Swapping side chains on a nanobody against a metal-sensitive regulator

The target is a metal-sensitive transcriptional regulator from Gammaproteobacteria, possibly just one domain of it: MALRLKRAEGQIRGVLRMMENGDSCNDIAQQLAAARNALDRAFFEMMACRIESEIMTTPSDLEKHERVSEILKVLSKYA

The starting nanobody, numbered sequentially like the target: QVQLVETGGGLVQAGGSLRLSCAASGNIPGDGIYGWFRQAPGKQRELVAAIVSESTTVYADSVKGRFTISRDNTKGSVYLQMNSLKPEDTAVYYCAAFGLTDTGRIGAYWGRGTQVTVSS

In silico complex, binder last:
Amino acid sequence: MALRLKRAEGQIRGVLRMMENGDSCNDIAQQLAAARNALDRAFFEMMACRIESEIMTTPSDLEKHERVSEILKVLSKYA
Amino acid sequence: QVQLVETGGGLVQAGGSLRLSCAASGNIPGDGIYGWFRQAPGKQRELVAAIVSESTTVYADSVKGRFTISRDNTKGSVYLQMNSLKPEDTAVYYCAAFGLTDTGRIGAYWGRGTQVTVSS
């Protein structure tokens, strides 16, 4: 989790350096897309971790189902 | 482009069984979350079963003990075995997958649905 956020942070700093250096728009866009993808992976991993935690810590099967259903709706919304 | 295709729906008598299959075209990462949802007329779509990790599953209380979700990791196919079917199980059943796309974005993929009708 934290390593993926640190990767995204470094990629954003790299984009700023490329802009200062006058690198091509295509190269800058490619690096910016990489940062966006690192954030998406971190978000998905957080939501998957939440689902596993809810299954392990929630005592009621009904509550587990409801909480997992809500998390999946969030994933579908931000897709 | 990822497409999910459901098969195995149909008309069945109460007490009967059906096996739904879901095949994906395209690349869905192996660490994805797979599930079956259903929607009866006039109701909201509800989660029936999901495979959250390699061996972690969750079921709606109304289907627990009667339905079994499984995945063939080699084929990337997801199945829903439905036993002891009741008229209340009548709905359109949707396969869903949640994961990262081959471009690295979060993807939520839904099939077109397959009708399951359980007559009394």

All structures and binding outcomes here are computed predictions, not laboratory measurements.

1. S53A/G99A/G107T changes one residue in the binder's CDR2 and two in CDR3. The starting design has no reliable placement on the target, so their original contacts are unknown. The predicted call is that binding is flat. Ala53, Ala99 and Thr107 only graze the target's Glu52, Phe44 and Ala79, respectively, and the start remains the incumbent.

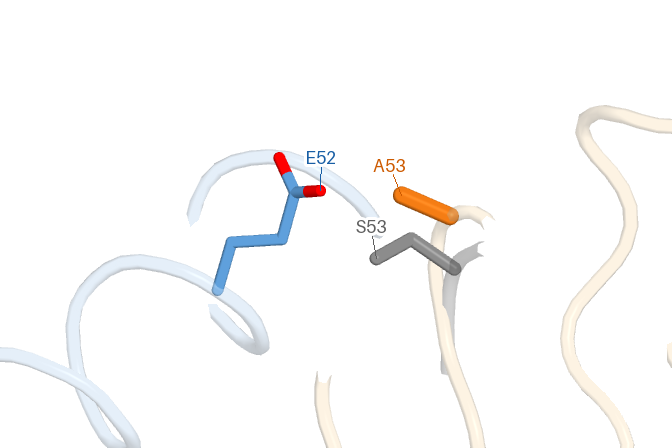
S53A near target Glu52, with the old side chain gray, the new one orange and target residues blue. These views use one predicted model apiece and draw its polar contacts as dashes; the description keeps to bonds found in a majority of the models.

2. G99P puts proline in place of a CDR3 glycine, again with no known contacts. Against the target, it makes for a worse predicted binder. The placement stays uncertain, so contacts cannot explain the drop, and the swap is discarded.

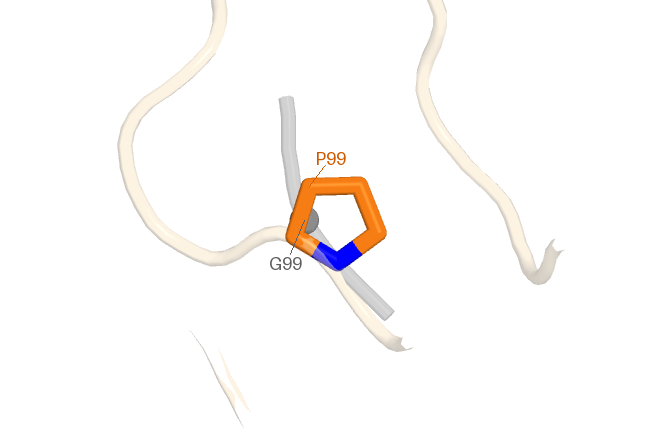
G99P, with the old binder laid onto the new pose and no target residue close enough to draw.

3. I106P tries proline further along the same unplaced loop. The complex is predicted to hold about as tightly as the incumbent's. There is still no dependable binding mode to interpret, and Ile106 stays.

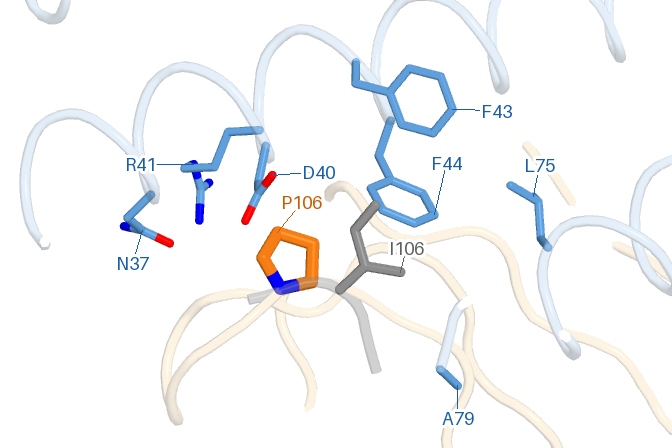
I106P with target Asn37, Asp40, Arg41, Phe43, Phe44, Leu75 and Ala79.

4. E54S removes a negative charge from CDR2, whose partners are not yet established. Compared with the incumbent, the binder shows a gain in predicted affinity. Ser54 makes no consistent contact, though losing the charge may ease the approach to the target's acidic Glu52. This becomes the incumbent.

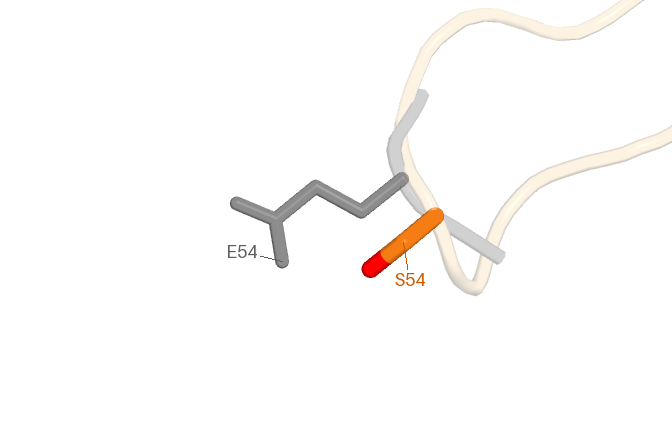
E54S, with no target residue close enough to draw.

5. T57I replaces a CDR2 threonine that brushes the target's Ile55. The computed call is that binding is down. The variant has no reliable placement, leaving the cause unclear, and Thr57 stays.

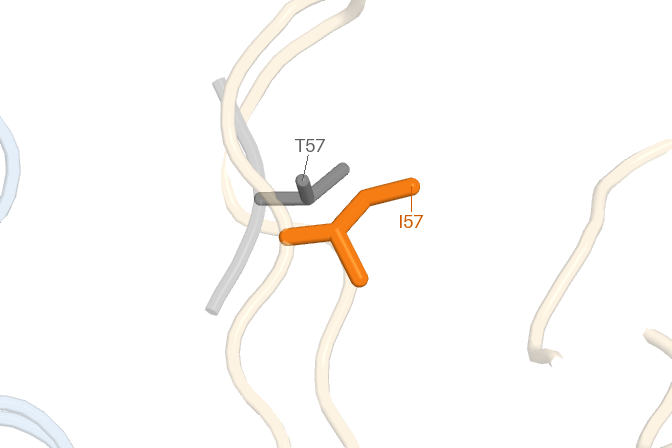
T57I, with no target residue near enough to show.

6. L100I reshapes a CDR3 side chain resting on the target's Arg41 and Phe44. It makes for a better predicted binder. Ile100 keeps those partners and adds Asp40, which also gains a hydrogen bond to the backbone of binder Ile106. Branching nearer the backbone may settle the loop against this helix. The swap is kept.

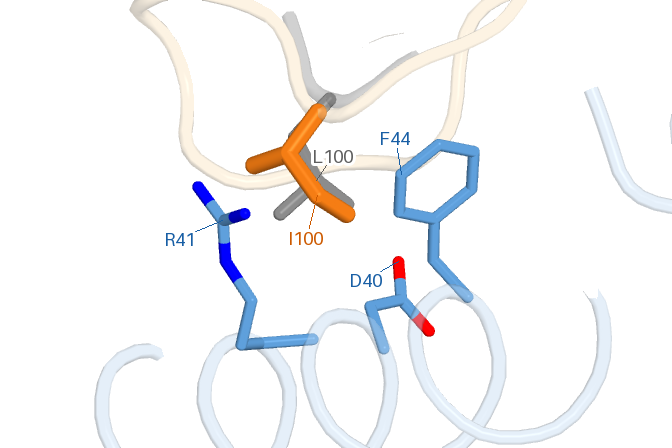
L100I with target Asp40, Arg41 and Phe44.

7. D31N/G99Y alters CDR1's Asp31, which forms a salt bridge with the target's Arg41, and CDR3's Gly99, which skims its Phe44. The complex is predicted to hold less tightly than the incumbent's. The bridge disappears, and both new residues merely brush Phe44. The lost charge pair is a plausible cause, though the tyrosine could share the blame. Neither is kept.

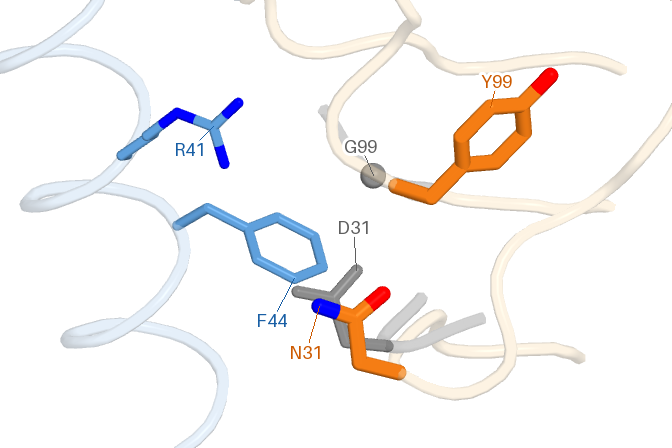
D31N/G99Y with target Arg41 and Phe44.

8. A108P replaces a CDR3 alanine that sits against the target's Ser76. Relative to the incumbent, the binder shows a large loss of predicted affinity. It no longer docks convincingly, perhaps because proline restricts the backbone and removes its amide hydrogen. Ala108 stays.

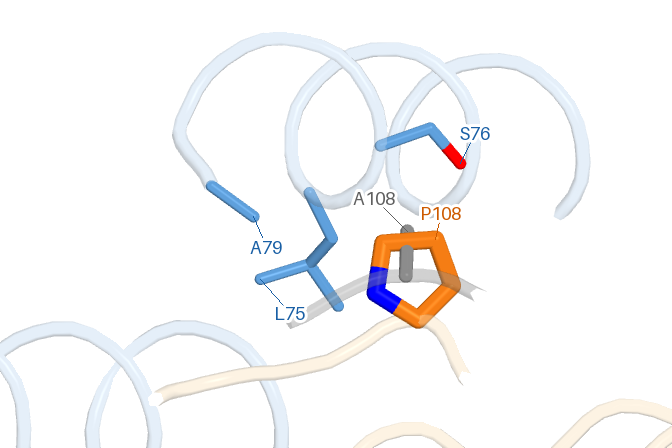
A108P with target Leu75, Ser76 and Ala79.

9. V58P/G104Y/I106F spans CDR2 and CDR3. Val58 lies against the target's Ile55, Lys64, His65 and Val68, while Gly104 grazes its Asn37 and Asp40. Ile106 contacts its Asp40, Phe43, Phe44 and Ala79. The predicted call is that binding is sharply down. No dependable placement survives. A kinked strand or crowding by the new rings could be responsible, and all three swaps are dropped.

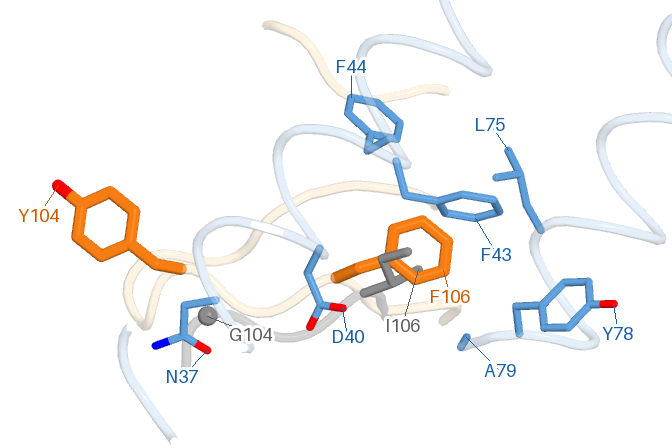
The G104Y and I106F swaps with target Asn37, Asp40, Phe43, Phe44, Leu75, Tyr78 and Ala79.

10. G104T changes only that glycine beside the target's Asn37 and Asp40. It makes for a far worse predicted binder, again without a reliable placement. Both substitutions here accompany large losses, suggesting that the loop needs glycine's small size or backbone freedom. Gly104 stays.

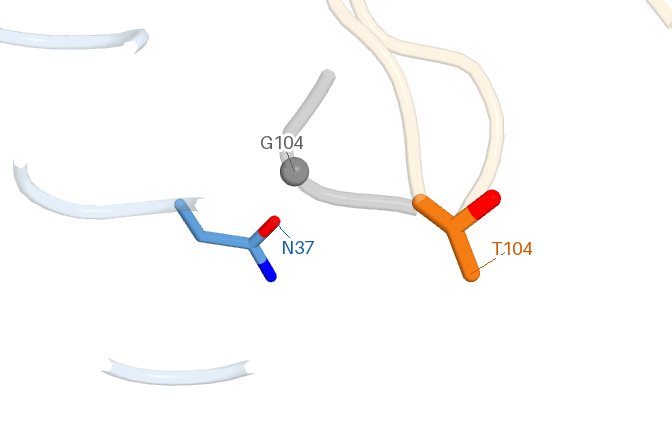
G104T laid onto the earlier design's pose, with target Asn37.

11. T56V trades a hydroxyl for a methyl where CDR2 leans on the target's Ile55. The complex is expected to hold about as tightly as the incumbent's. The similarly shaped valine keeps that contact, so shape may be what matters at this stage. Thr56 is retained.

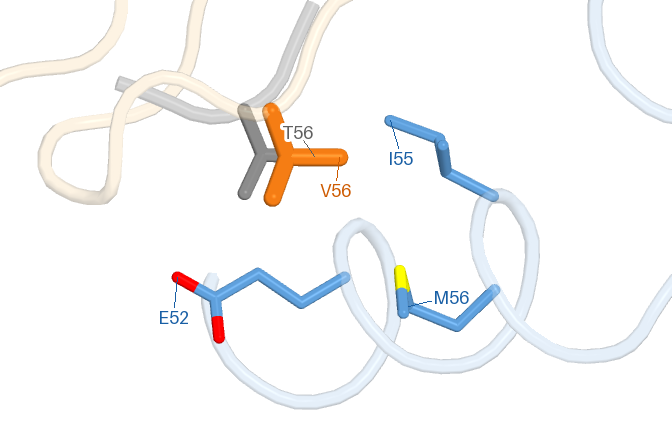
T56V with target Glu52, Ile55 and Met56.

12. G32Y adds a large ring where CDR1 lightly meets the target's Phe44. Compared with the incumbent, the binder shows essentially no change in predicted affinity. Tyr32 finds no lasting partner, and binder Ile106 loses touch with Phe44. The bulk seems to buy nothing and is left behind.

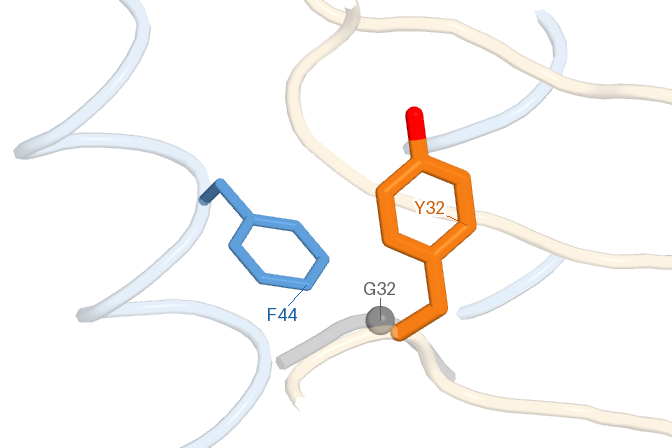
G32Y with target Phe44.

13. G32A/A50P/F98Y spans all three CDRs. Gly32 grazes the target's Phe44, Ala50 grazes its Leu72, and Phe98 rests on its Leu72, Leu75 and Ser76. The computed call is that binding is up. Ala32 still brushes Phe44, and Tyr98 keeps the leucines but loses Ser76. Pro50 and the binder's framework Leu47 now meet the target's Val68, while binder Asp61 moves away from the like-charged target Asp61. Packing is lost between binder Lys64 and target Asp61, and between binder Ala108 and target Ser76. Better cover of Val68 may help, but no swap can be credited alone. All three enter the incumbent.

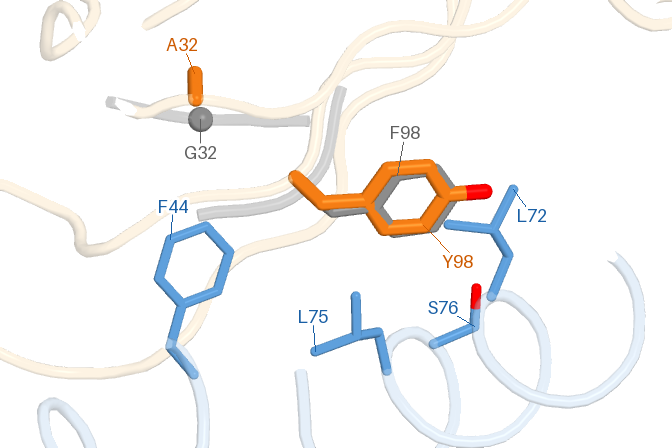
The F98Y and G32A swaps with target Phe44, Leu72, Leu75 and Ser76.

14. V52L/I106L changes CDR2's Val52, which touches the target's Ile51 and Glu52, and CDR3's Ile106, which covers its Asp40, Phe43, Phe44 and Ala79. The pair makes for a better predicted binder. Both leucines preserve the old contacts, including the backbone hydrogen bond to Asp40, and Leu106 also reaches the target's Leu75. Binder Thr56 now nestles against and hydrogen-bonds to Glu52, while binder Ala108 regains Ser76. The fit seems snugger, and both swaps carry forward.

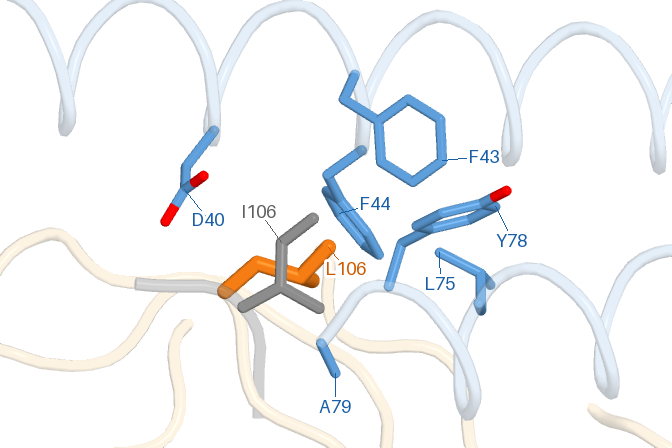
The I106L swap with target Asp40, Phe43, Phe44, Leu75, Tyr78 and Ala79.

15. P29S replaces a CDR1 proline with no regular partner on the target. The complex is predicted to hold more tightly than the incumbent's. Ser29 only skims the target's Arg41, so any benefit may come from freeing the loop. The swap is kept.

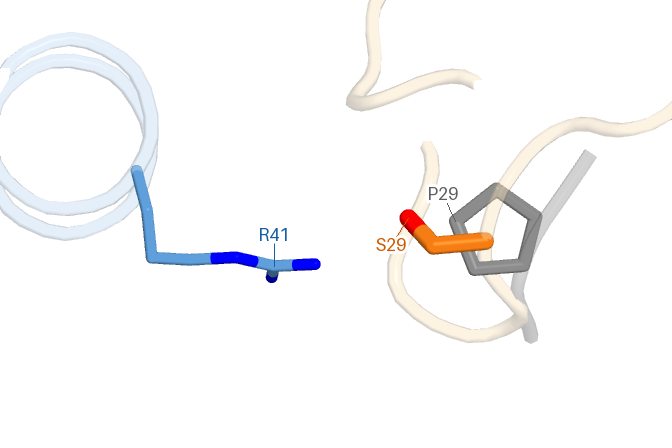
P29S with target Arg41.

16. I33D puts a charge where CDR1 presses on the target's Phe44 and Ala48. Relative to the incumbent, the binder shows a loss of predicted affinity. Asp33 only grazes those residues and the target's Ile51, and binder Val58 loses target Val68. A carboxylate probably suits this greasy patch poorly, and Ile33 stays.

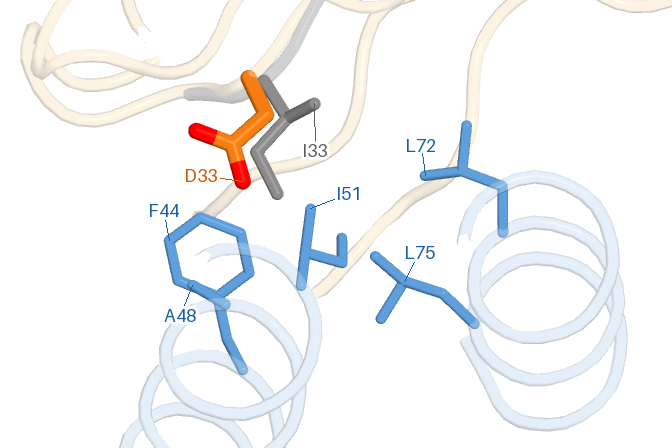
I33D with target Phe44, Ala48, Ile51, Leu72 and Leu75.

17. V58A/L106R changes two hydrophobic anchors. Val58 covers the target's Ile55, Lys64, His65 and Val68, and Leu106 its Asp40, Phe43, Phe44, Leu75 and Ala79. The predicted call is that binding is far down. Ala58 gives up His65 and Val68. Arg106 gains a salt bridge to Asp40 and a hydrogen bond to the backbone of target Tyr78, but loses both phenylalanines, Leu75 and its own backbone bond to Asp40. Binder Thr103 also loses its backbone bond to target Asn37. The new polar contacts apparently cannot repay these losses, and neither swap is kept.

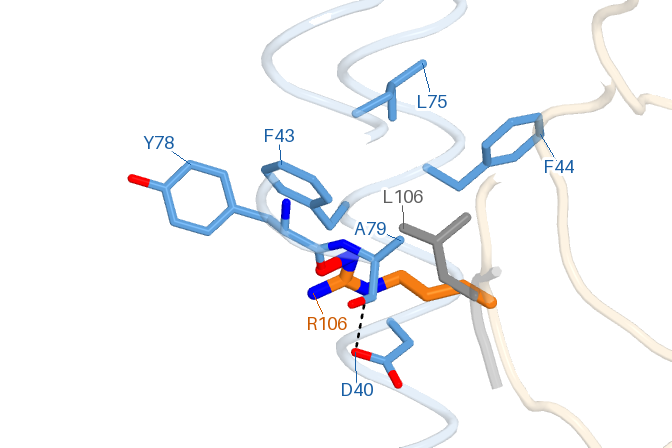
The L106R swap with target Asp40, Phe43, Phe44, Leu75, Tyr78 and Ala79.

18. Y98W enlarges the CDR3 ring lying on the target's Leu72 and Leu75. It makes for an essentially unchanged predicted binder. Trp98 keeps both leucines and adds a hydrogen bond to target Ser76, so covering the leucines may be what counts. Tyr98 stays.

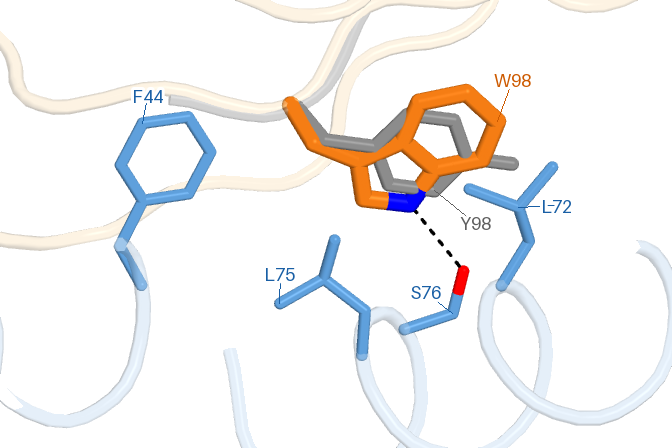
Y98W with target Phe44, Leu72, Leu75 and Ser76.

19. S29A removes the hydroxyl from the CDR1 serine that skims the target's Arg41. The complex is expected to hold about as tightly as the incumbent's. Ala29 makes the same light contact, suggesting that the earlier gain came from removing proline. Ser29 is retained.

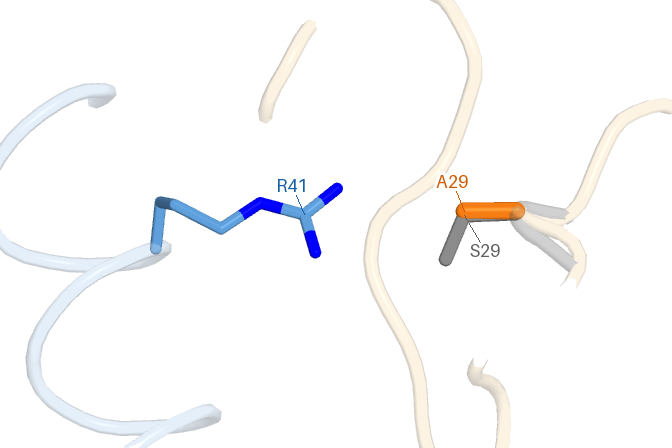
S29A with target Arg41.

The best design is the incumbent from trial 15, carrying P29S/G32A/A50P/V52L/E54S/F98Y/L100I/I106L. It has a confidently modelled interface and is predicted to bind far better than the start: QVQLVETGGGLVQAGGSLRLSCAASGNISGDAIYGWFRQAPGKQRELVAPILSSSTTVYADSVKGRFTISRDNTKGSVYLQMNSLKPEDTAVYYCAAYGITDTGRLGAYWGRGTQVTVSS

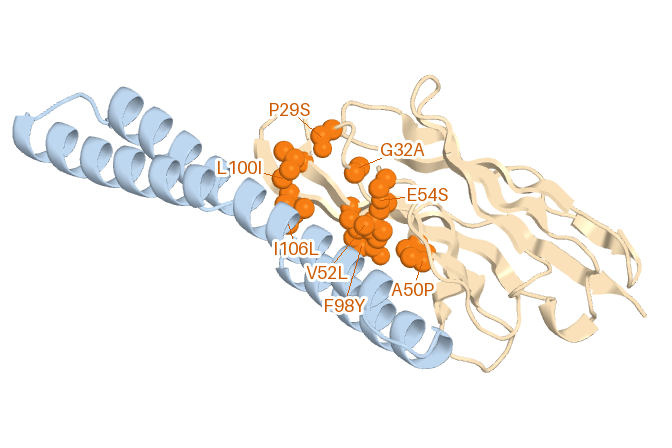
The final complex, with the target pale blue, the binder pale orange and side chains that differ from the start as orange spheres.

The predictions favor hydrophobic cover for this target's helices. The binder's Ile33, Ile100 and Leu106 gather around the target's Phe44, and an aromatic ring at binder position 98 lies over its Leu72 and Leu75. The binder's Leu47, Pro50 and Val58 surround target Val68, with Leu52 against target Ile51.

Polar contacts frame that surface. Binder Asp31 pairs with target Arg41, Arg105 with target Asp40, and Lys64 with target Asp61. The binder's Ser54 and Thr56 hydrogen-bond to target Glu52, while the backbones of its Thr103 and Leu106 bond to target Asn37 and Asp40.

The predictions also favor keeping binder Gly104 and Ala108, with serine or alanine at 29. They argue against proline at 29, 99 or 108, isoleucine at 57, and an acidic residue at 33 or 54. Less certainly, since these swaps came with others, they discourage neutralizing Asp31, shrinking Val58 or placing a charge at 106.